Side-chain replacements in a minibinder directed at the Capnocytophaga major tail protein

Target (the major tail protein, possibly one domain of it): MAKEIRTFGLKALRFGAVKEDGTAPKTSEMEELVRTKRDTCKISEDETQTTPLYCDQEDDPIEIFKGEKGEKTIEVDTFDYNPETLKKLKGGTVTQIEEDSQQLKVWSESTTGEDIYKSVELETRTGVKFRFPKCLVLAKLDAEFKREEVLLLRLKIKPVSPANGKPAVLIVSKAE

Starting binder: HAPPPPFPPPPPPDPDGYDLRLVFPLDPDRPPYNRPYFELYDPETGRWYRFYLGDPDPDFRRFFRRLFDRYYRYRYRR

The two are predicted to dock like this:
Amino acid sequence: MAKEIRTFGLKALRFGAVKEDGTAPKTSEMEELVRTKRDTCKISEDETQTTPLYCDQEDDPIEIFKGEKGEKTIEVDTFDYNPETLKKLKGGTVTQIEEDSQQLKVWSESTTGEDIYKSVELETRTGVKFRFPKCLVLAKLDAEFKREEVLLLRLKIKPVSPANGKPAVLIVSKAE
Amino acid sequence: HAPPPPFPPPPPPDPDGYDLRLVFPLDPDRPPYNRPYFELYDPETGRWYRFYLGDPDPDFRRFFRRLFDRYYRYRYRR
Repeated sequence: MAKEIRTFGLKALRFGAVKEDGTAPKTSEMEELVRTKRDTCKISEDETQTTPLYCDQEDDPIEIFKGEKGEKTIEVDTFDYNPETLKKLKGGTVTQIEEDSQQLKVWSESTTGEDIYKSVELETRTGVKFRFPKCLVLAKLDAEFKREEVLLLRLKIKPVSPANGKPAVLIVSKAE
Repeated sequence: HAPPPPFPPPPPPDPDGYDLRLVFPLDPDRPPYNRPYFELYDPETGRWYRFYLGDPDPDFRRFFRRLFDRYYRYRYRR
């Protein structure tokens, strides 16, 4: 029964604060994660029924029909590993120090391991928006240590139940 | 060539544990101060190691890769 995933073209991935009423923020209230690595965005779900929703990312959004509850995971990689993004998505601290009259910004990994929750909006290249009002965000720095290496931030995003019994996922139709 | 090390990093909270930093120079016009680098504390040697992305020495890249892998096992073994 392990089940499956769909990869698709990602236009934008956005993060915002988790709202106390359990609703999702508007697109304008979120910050876009830039430099997502092409072909790394995928959604997987554990399910006994199988069939992913029929939507080859072209047609209009379809309704999601719930069969068995399965854990959803959104995975994506980004080249945007600046210190503010690291603190926002991975935690830890950012400090500024001086060395040889130069200012340095230092991100230090957290020793406490506190969980990070964000509201997430995922927009496909076809204009469909998936909104997840509350997600656990797990981030890992990944480097291959090659000569021409660009550091990646690998994200696993796990939707959870938001407050007030609100839906864990919303689909917004493509805007006009 | 590497920039001089910063002021001695503070001791890690657990000297028997690993500690990872990513350092971002704020002077984009002054190599090597214009590229980020890792600083990783290895409790087995009691030393900090500094790695600039794209280091040309393949032996040091492999060494740091192994150290980095040990850090990740330490940090995320639970």

The site had two main parts. The first strand of the 78-residue binder paired with target residues Gln103 to Glu109, while its helix lay against target Lys140 to Arg147. Below, residues numbered above 78 are the target's, and the rest are the binder's. All structures and binding outcomes were computed, and none was measured.

(1) With Phe51Tyr, the binder was predicted to bind more readily, and this mutant became the current lead. Both rings, projecting from the third strand, rested against target Phe145. The added hydroxyl found no target partner, so the gain may have been indirect: binder Leu53 now reached target Glu149, and Arg75 reached Glu109.

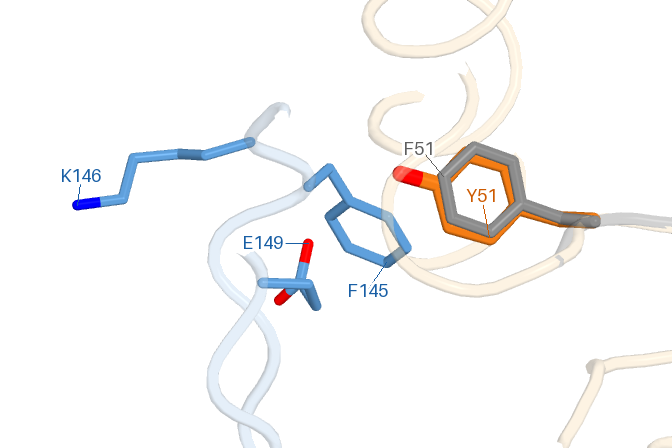
Phe51Tyr, with the old side chain in gray, the new in orange, and target Phe145, Lys146 and Glu149 in blue. Dashes in these pictures mark polar contacts in a single prediction; the text goes by what most predictions agree on, which may be fewer bonds.

(2) Bearing Tyr51Val, the binder was predicted to bind far less strongly than the current lead. Valine lost touch with target Phe145, probably being too short, and binder Arg61 no longer lay along target Lys146 and Arg147.

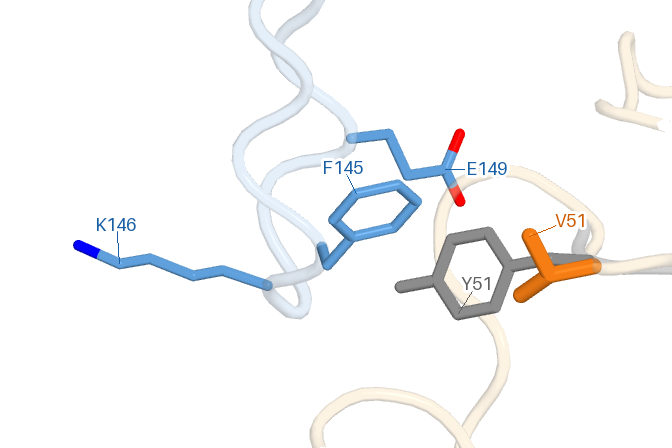
Tyr51Val beside target Phe145, Lys146 and Glu149.

(3) The Leu20Arg/Tyr71Leu/Tyr72Thr mutant engaged the target less strongly in the model than the current lead did. Arg20, on the first strand, added a salt bridge to target Glu109. In the helix, however, position 71 lost its hydrogen bond to Glu109, and position 72 lost both Lys140 and the Leu141 backbone. Removing the tyrosines plausibly cost more than the ion pair returned, although no replacement was isolated.

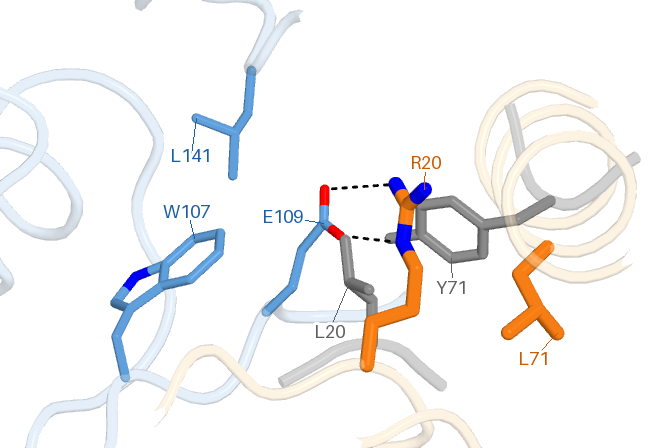
Leu20Arg/Tyr71Leu with target Trp107, Glu109 and Leu141.

(4) The predicted interaction with the target suffered in the Tyr51Phe/Phe68Leu/Tyr76Trp mutant. Phe51 and the helix residue Leu68 still touched target Phe145, while Trp76 traded a hydrogen bond to Lys90 for contact with Ala139 and Lys140. Undoing the earlier gain at position 51 probably contributed, leaving the other effects uncertain.

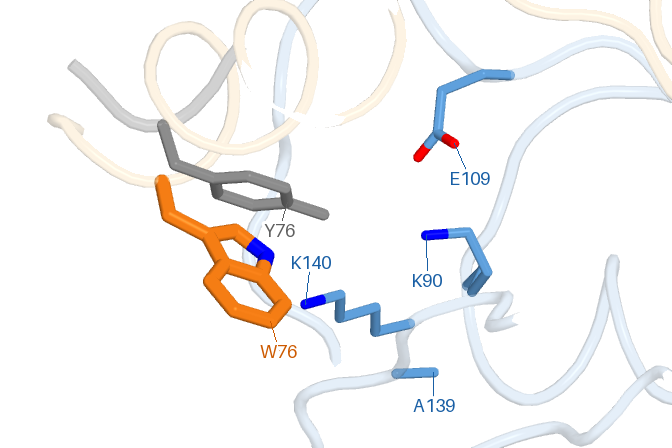
Tyr76Trp with target Lys90, Glu109, Ala139 and Lys140.

(5) The Pro5His/Tyr51Ile/Arg61Asp mutant was dropped, with far worse predicted binding. Loop residue Pro5 had only grazed the target, and Ile51 still reached Phe145. Asp61, in the helix, lost arginine's hydrogen bond to the Phe145 backbone and its contact with Lys146 and Arg147. An acid might seem suited to these basic target residues, but its shorter reach, the missing ring at position 51, or both apparently mattered more.

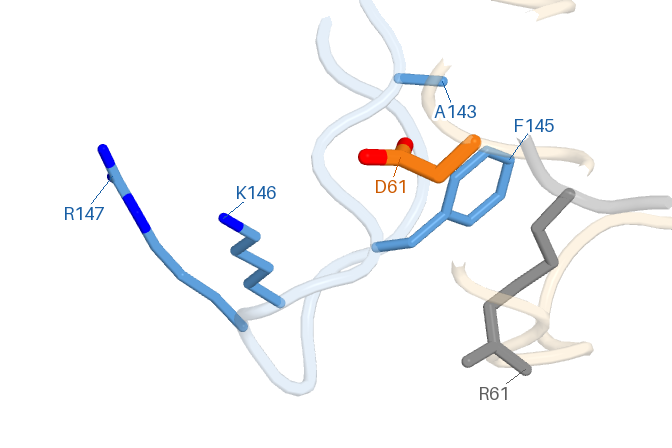
Arg61Asp with target Ala143, Phe145, Lys146 and Arg147.

(6) Swapping in Phe24Leu/Arg75Gly left predicted binding about the same, and the lead stood. On the first strand, Leu24 kept target Pro83 and the backbone bond to Lys105 but lost Tyr81 and Asn82. Binder Leu22 picked up Tyr81 and Leu86, perhaps compensating. Gly75 gave up the helix's salt bridge to Glu109, suggesting that it was dispensable.

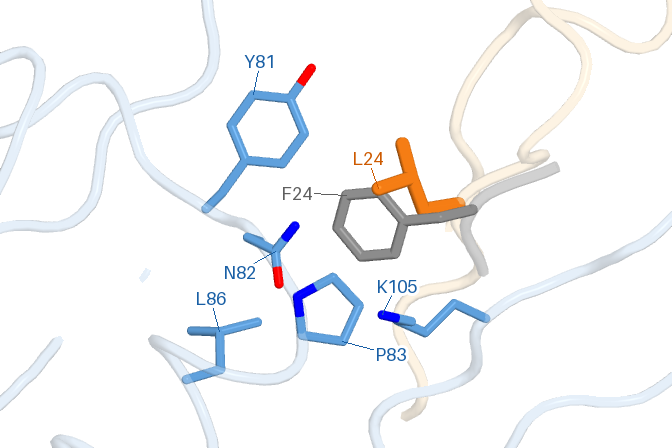
Phe24Leu with target Tyr81, Asn82, Pro83 and Lys105.

(7) With Arg30Val/Phe68Trp, the binder was predicted to bind more readily, and both replacements entered the current lead. Trp68 retained target Phe145 and extended to Leu141, whereas Val30 lost a loop hydrogen bond to the Asp100 backbone. Broader nonpolar coverage by the indole was a plausible explanation, but neither replacement was tested alone.

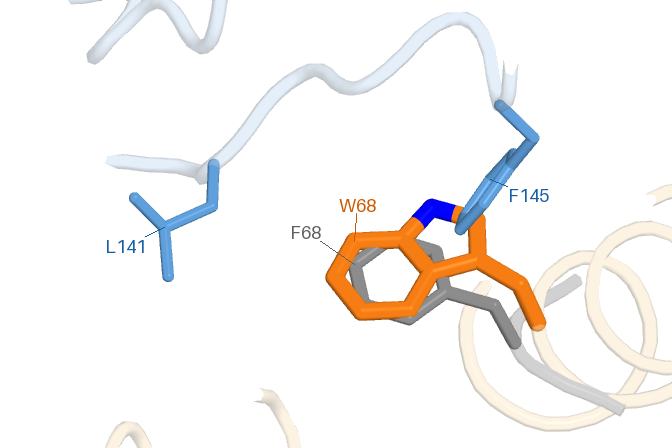
Phe68Trp with target Leu141 and Phe145.

(8) Bearing Arg21Tyr/Tyr51His/Tyr71Arg, the binder was predicted to bind far less strongly. In the lead, first-strand Arg21 had met target Val106 and Ser108, Tyr51 had met Phe145, and Tyr71 had hydrogen-bonded to Glu109. The mutant could not be placed reliably on the target, so no new contacts could explain the loss.

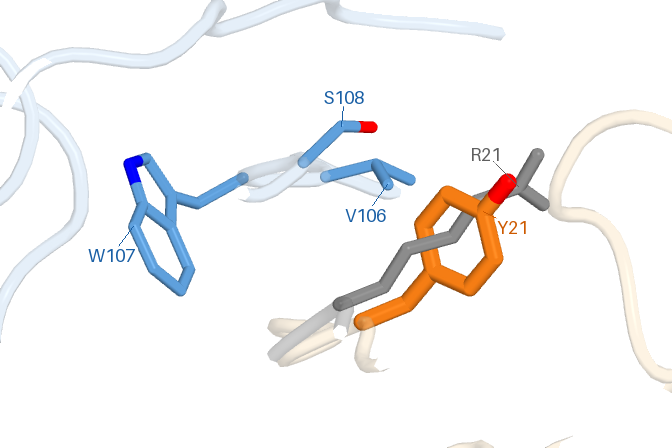
Arg21Tyr with target Val106, Trp107 and Ser108.

(9) The Leu26Lys/Tyr33Gln/Leu53Phe mutant was computed to engage the target less strongly than the current lead. Among these loop residues, Lys26 preserved leucine's contacts and added a hydrogen bond to target Gln96, while Gln33 lost a marginal contact with Gln102. Phe53 kept Leu151 but exchanged Glu149 for Tyr81. These modest shifts did not clearly explain the decline.

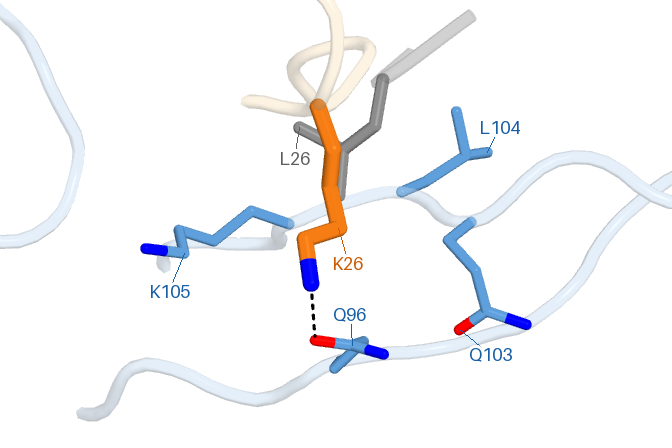
Leu26Lys with target Gln96, Gln103, Leu104 and Lys105.

(10) The modelled interaction was essentially unaffected by Leu20Ile/Arg21Gln, which was not retained. Ile20 kept target Trp107 and the backbone bond to Glu109. Gln21 still lay over Val106 and Ser108 and now hydrogen-bonded to the latter. The strand apparently tolerated both side chains, and the extra bond brought no net benefit.

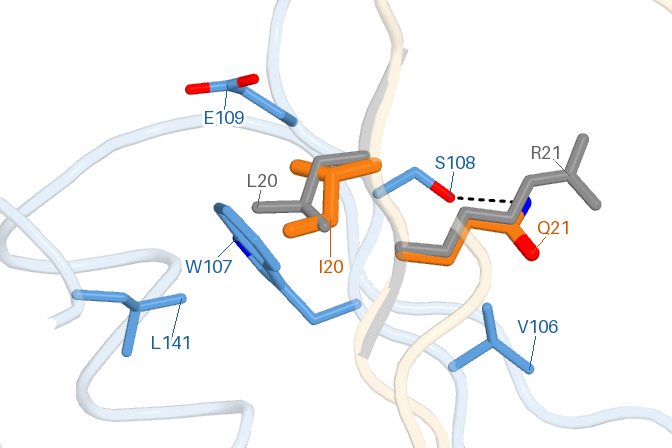
Leu20Ile/Arg21Gln with target Val106, Trp107, Ser108 and Glu109.

(11) The Phe24Ile mutant showed no clear predicted gain or loss and was set aside. Isoleucine preserved contact with target Tyr81 and Pro83 and the backbone bond to Lys105, indicating that an aliphatic side chain could stand in for the ring.

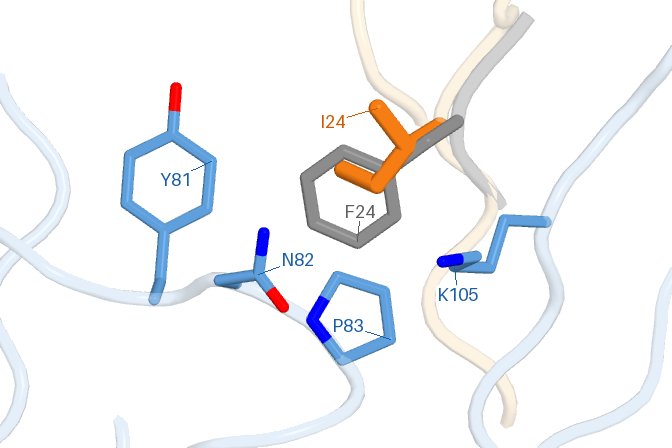
Phe24Ile with target Tyr81, Asn82, Pro83 and Lys105.

(12) Swapping in Pro25Leu gave about equal predicted binding, so the lead was unchanged. At the end of the first strand, leucine kept target Leu104 and also reached Gln102, an addition that seemed to count for little.

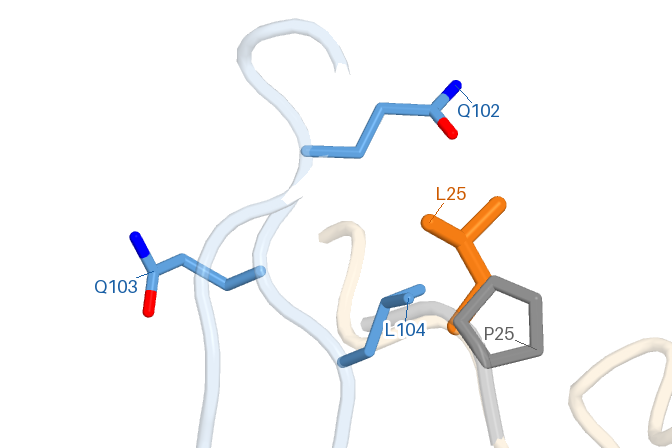
Pro25Leu with target Gln102, Gln103 and Leu104.

(13) With Pro25Asn/Leu26Pro/Arg75Tyr, the binder was predicted to bind less readily. Asn25 gained a hydrogen bond to target Gln102, and Tyr75 made no lasting contact. Pro26, lacking an amide hydrogen, lost the backbone bond to Gln103 and most of leucine's contact with Gln96, Leu104 and Lys105. Because other replacements at positions 25 and 75 had been tolerated, proline was the likeliest cause.

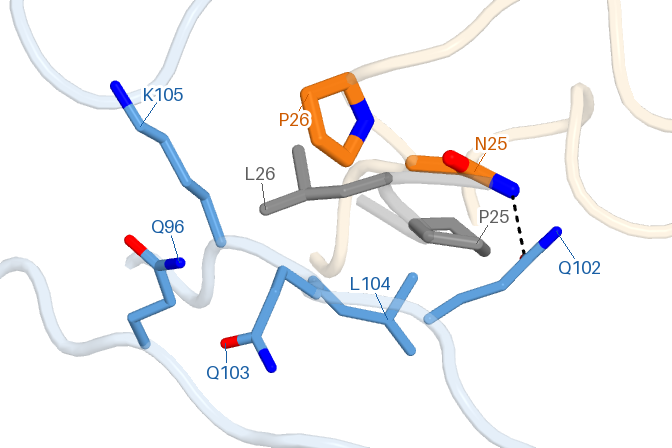
Pro25Asn/Leu26Pro with target Gln96 and Gln102 to Lys105.

(14) Bearing Phe24Asp/Pro25Met, the binder was expected to bind less strongly. Met25 maintained contact with target Leu104. Asp24 kept Pro83 and the backbone bond but lost Tyr81. Placing a carboxylate against this largely nonpolar patch was probably costly, although methionine could not be excluded.

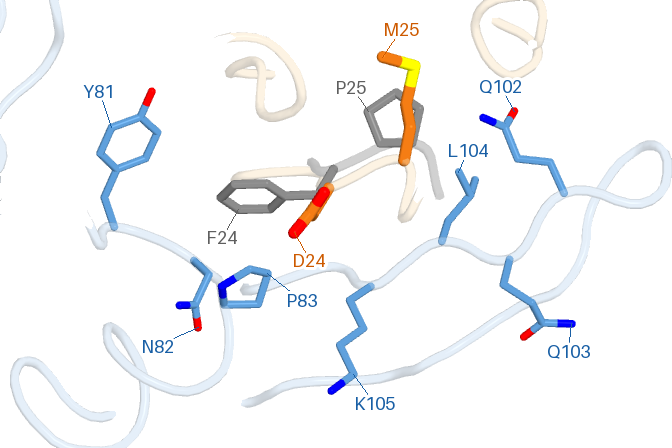
Phe24Asp/Pro25Met with target Tyr81, Pro83, Leu104 and Lys105.

(15) The Phe24Val/Arg61Tyr mutant engaged the target less strongly in the model than the current lead did. Val24 lost target Tyr81. Tyr61 still touched Phe145 and bonded to its backbone, but no longer met Lys146 or Arg147. Either the smaller side chain at position 24 or the reduced hold on this target loop could have been responsible.

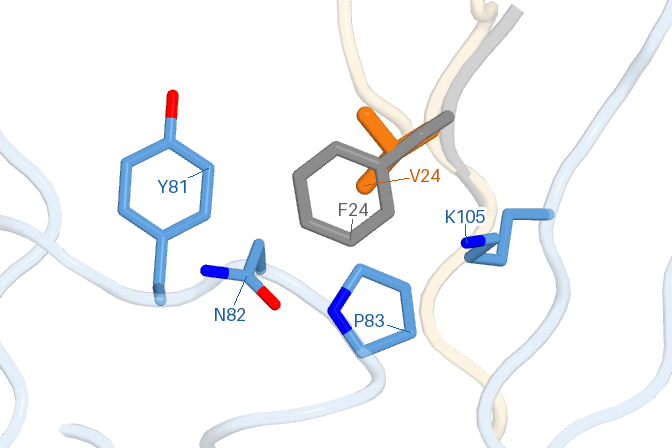
Phe24Val with target Tyr81, Asn82, Pro83 and Lys105.

(16) The predicted interaction was largely unaffected by Pro25Val/Arg50Val/Tyr76Arg, and the lead was kept. Val25 still met target Leu104, and third-strand Arg50 had merely brushed Glu99. Arg76 lost tyrosine's hydrogen bonds to Lys90 and the Ala139 backbone, along with its Lys140 contact, suggesting that the helix tip contributed little.

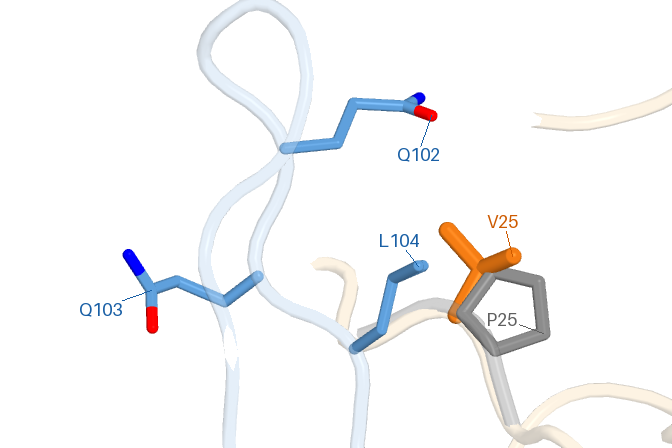
Pro25Val with target Gln102, Gln103 and Leu104.

(17) The Pro12Asp/Pro13Leu/Pro31Ser mutant was kept as the current lead, with better predicted binding. None of these loop positions contacted the target consistently before or after, so the contacts did not explain the gain. Removing prolines may have altered the binder's own conformation.

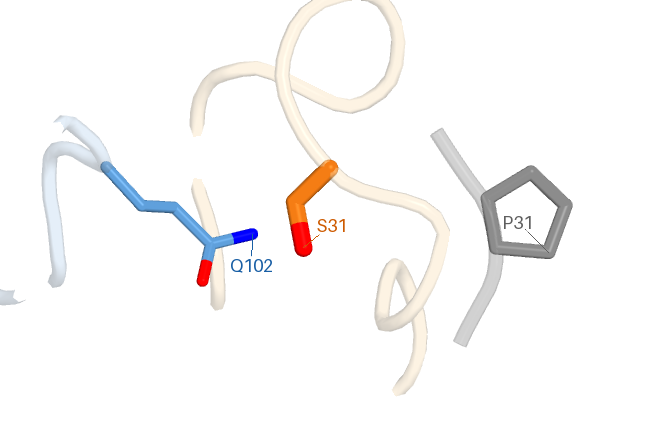
Pro31Ser near target Gln102, with the old binder superposed on the new pose.

(18) Swapping in Leu20Arg/Tyr51Phe/Pro56Trp left a far weaker predicted binder. Arg20 formed a salt bridge with target Glu109 but lost the backbone bond to it and the Trp107 contact, and sat near the like-charged Lys90. Phe51 disengaged from Phe145, while loop position 56 moved from Arg147 onto Phe145. Both parts of the site were disturbed, and no single replacement could be blamed.

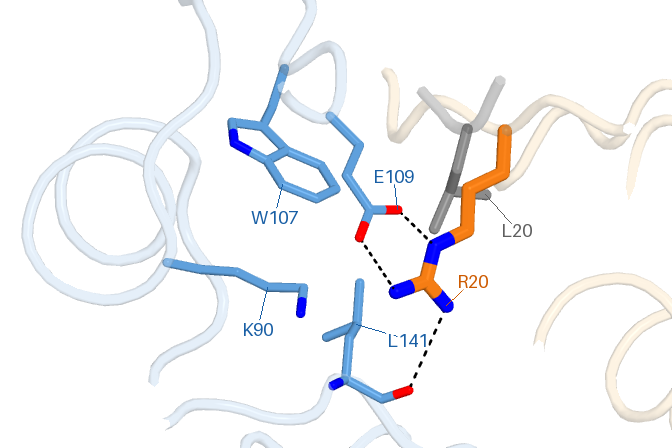
Leu20Arg with target Lys90, Trp107, Glu109 and Leu141.

The best design was mutant 17, which carried Pro12Asp/Pro13Leu/Arg30Val/Pro31Ser/Phe51Tyr/Phe68Trp. It was predicted to bind far better than the starting binder, with a confidently modelled interface.

Final binder: HAPPPPFPPPPDLDPDGYDLRLVFPLDPDVSPYNRPYFELYDPETGRWYRYYLGDPDPDFRRFFRRLWDRYYRYRYRR

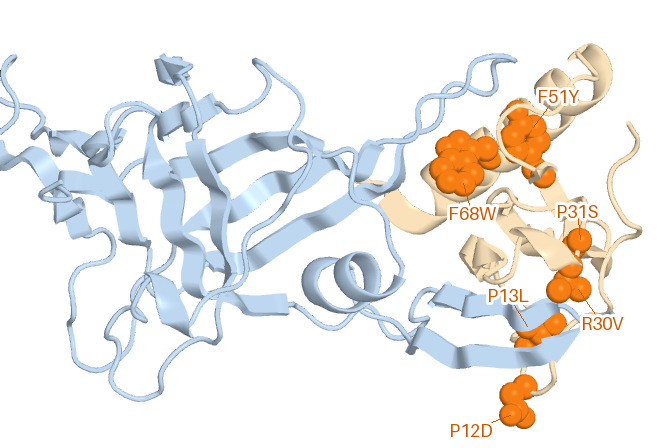
The final complex, with the target in pale blue, the binder in pale orange and side chains differing from the start as orange spheres.

Overall, the predictions favored enclosing target Phe145 with large side chains: binder Tyr51, Phe64 and Trp68, flanked by Arg61 and Arg65. Tyrosine at position 51 was the only gain isolated by a single replacement. Trp68, which also covered target Leu141, and the removal of loop prolines were supported only in combinations. Mutants that replaced Arg61, or the hydrogen-bonding Tyr71 with or without Tyr72, all fared worse, though each carried other changes.

The predictions also favored unbroken backbone pairing between binder residues 20 to 26 and the target strand, with leucine or isoleucine at position 20, a sizeable nonpolar residue at 24 and leucine at 26. Positions 25, 75 and 76 appeared more permissive. They argued directly against valine at 51 and, less certainly, against arginine at 20, aspartate at 24 and proline at 26. Added side-chain hydrogen bonds or salt bridges did not reliably improve predicted binding.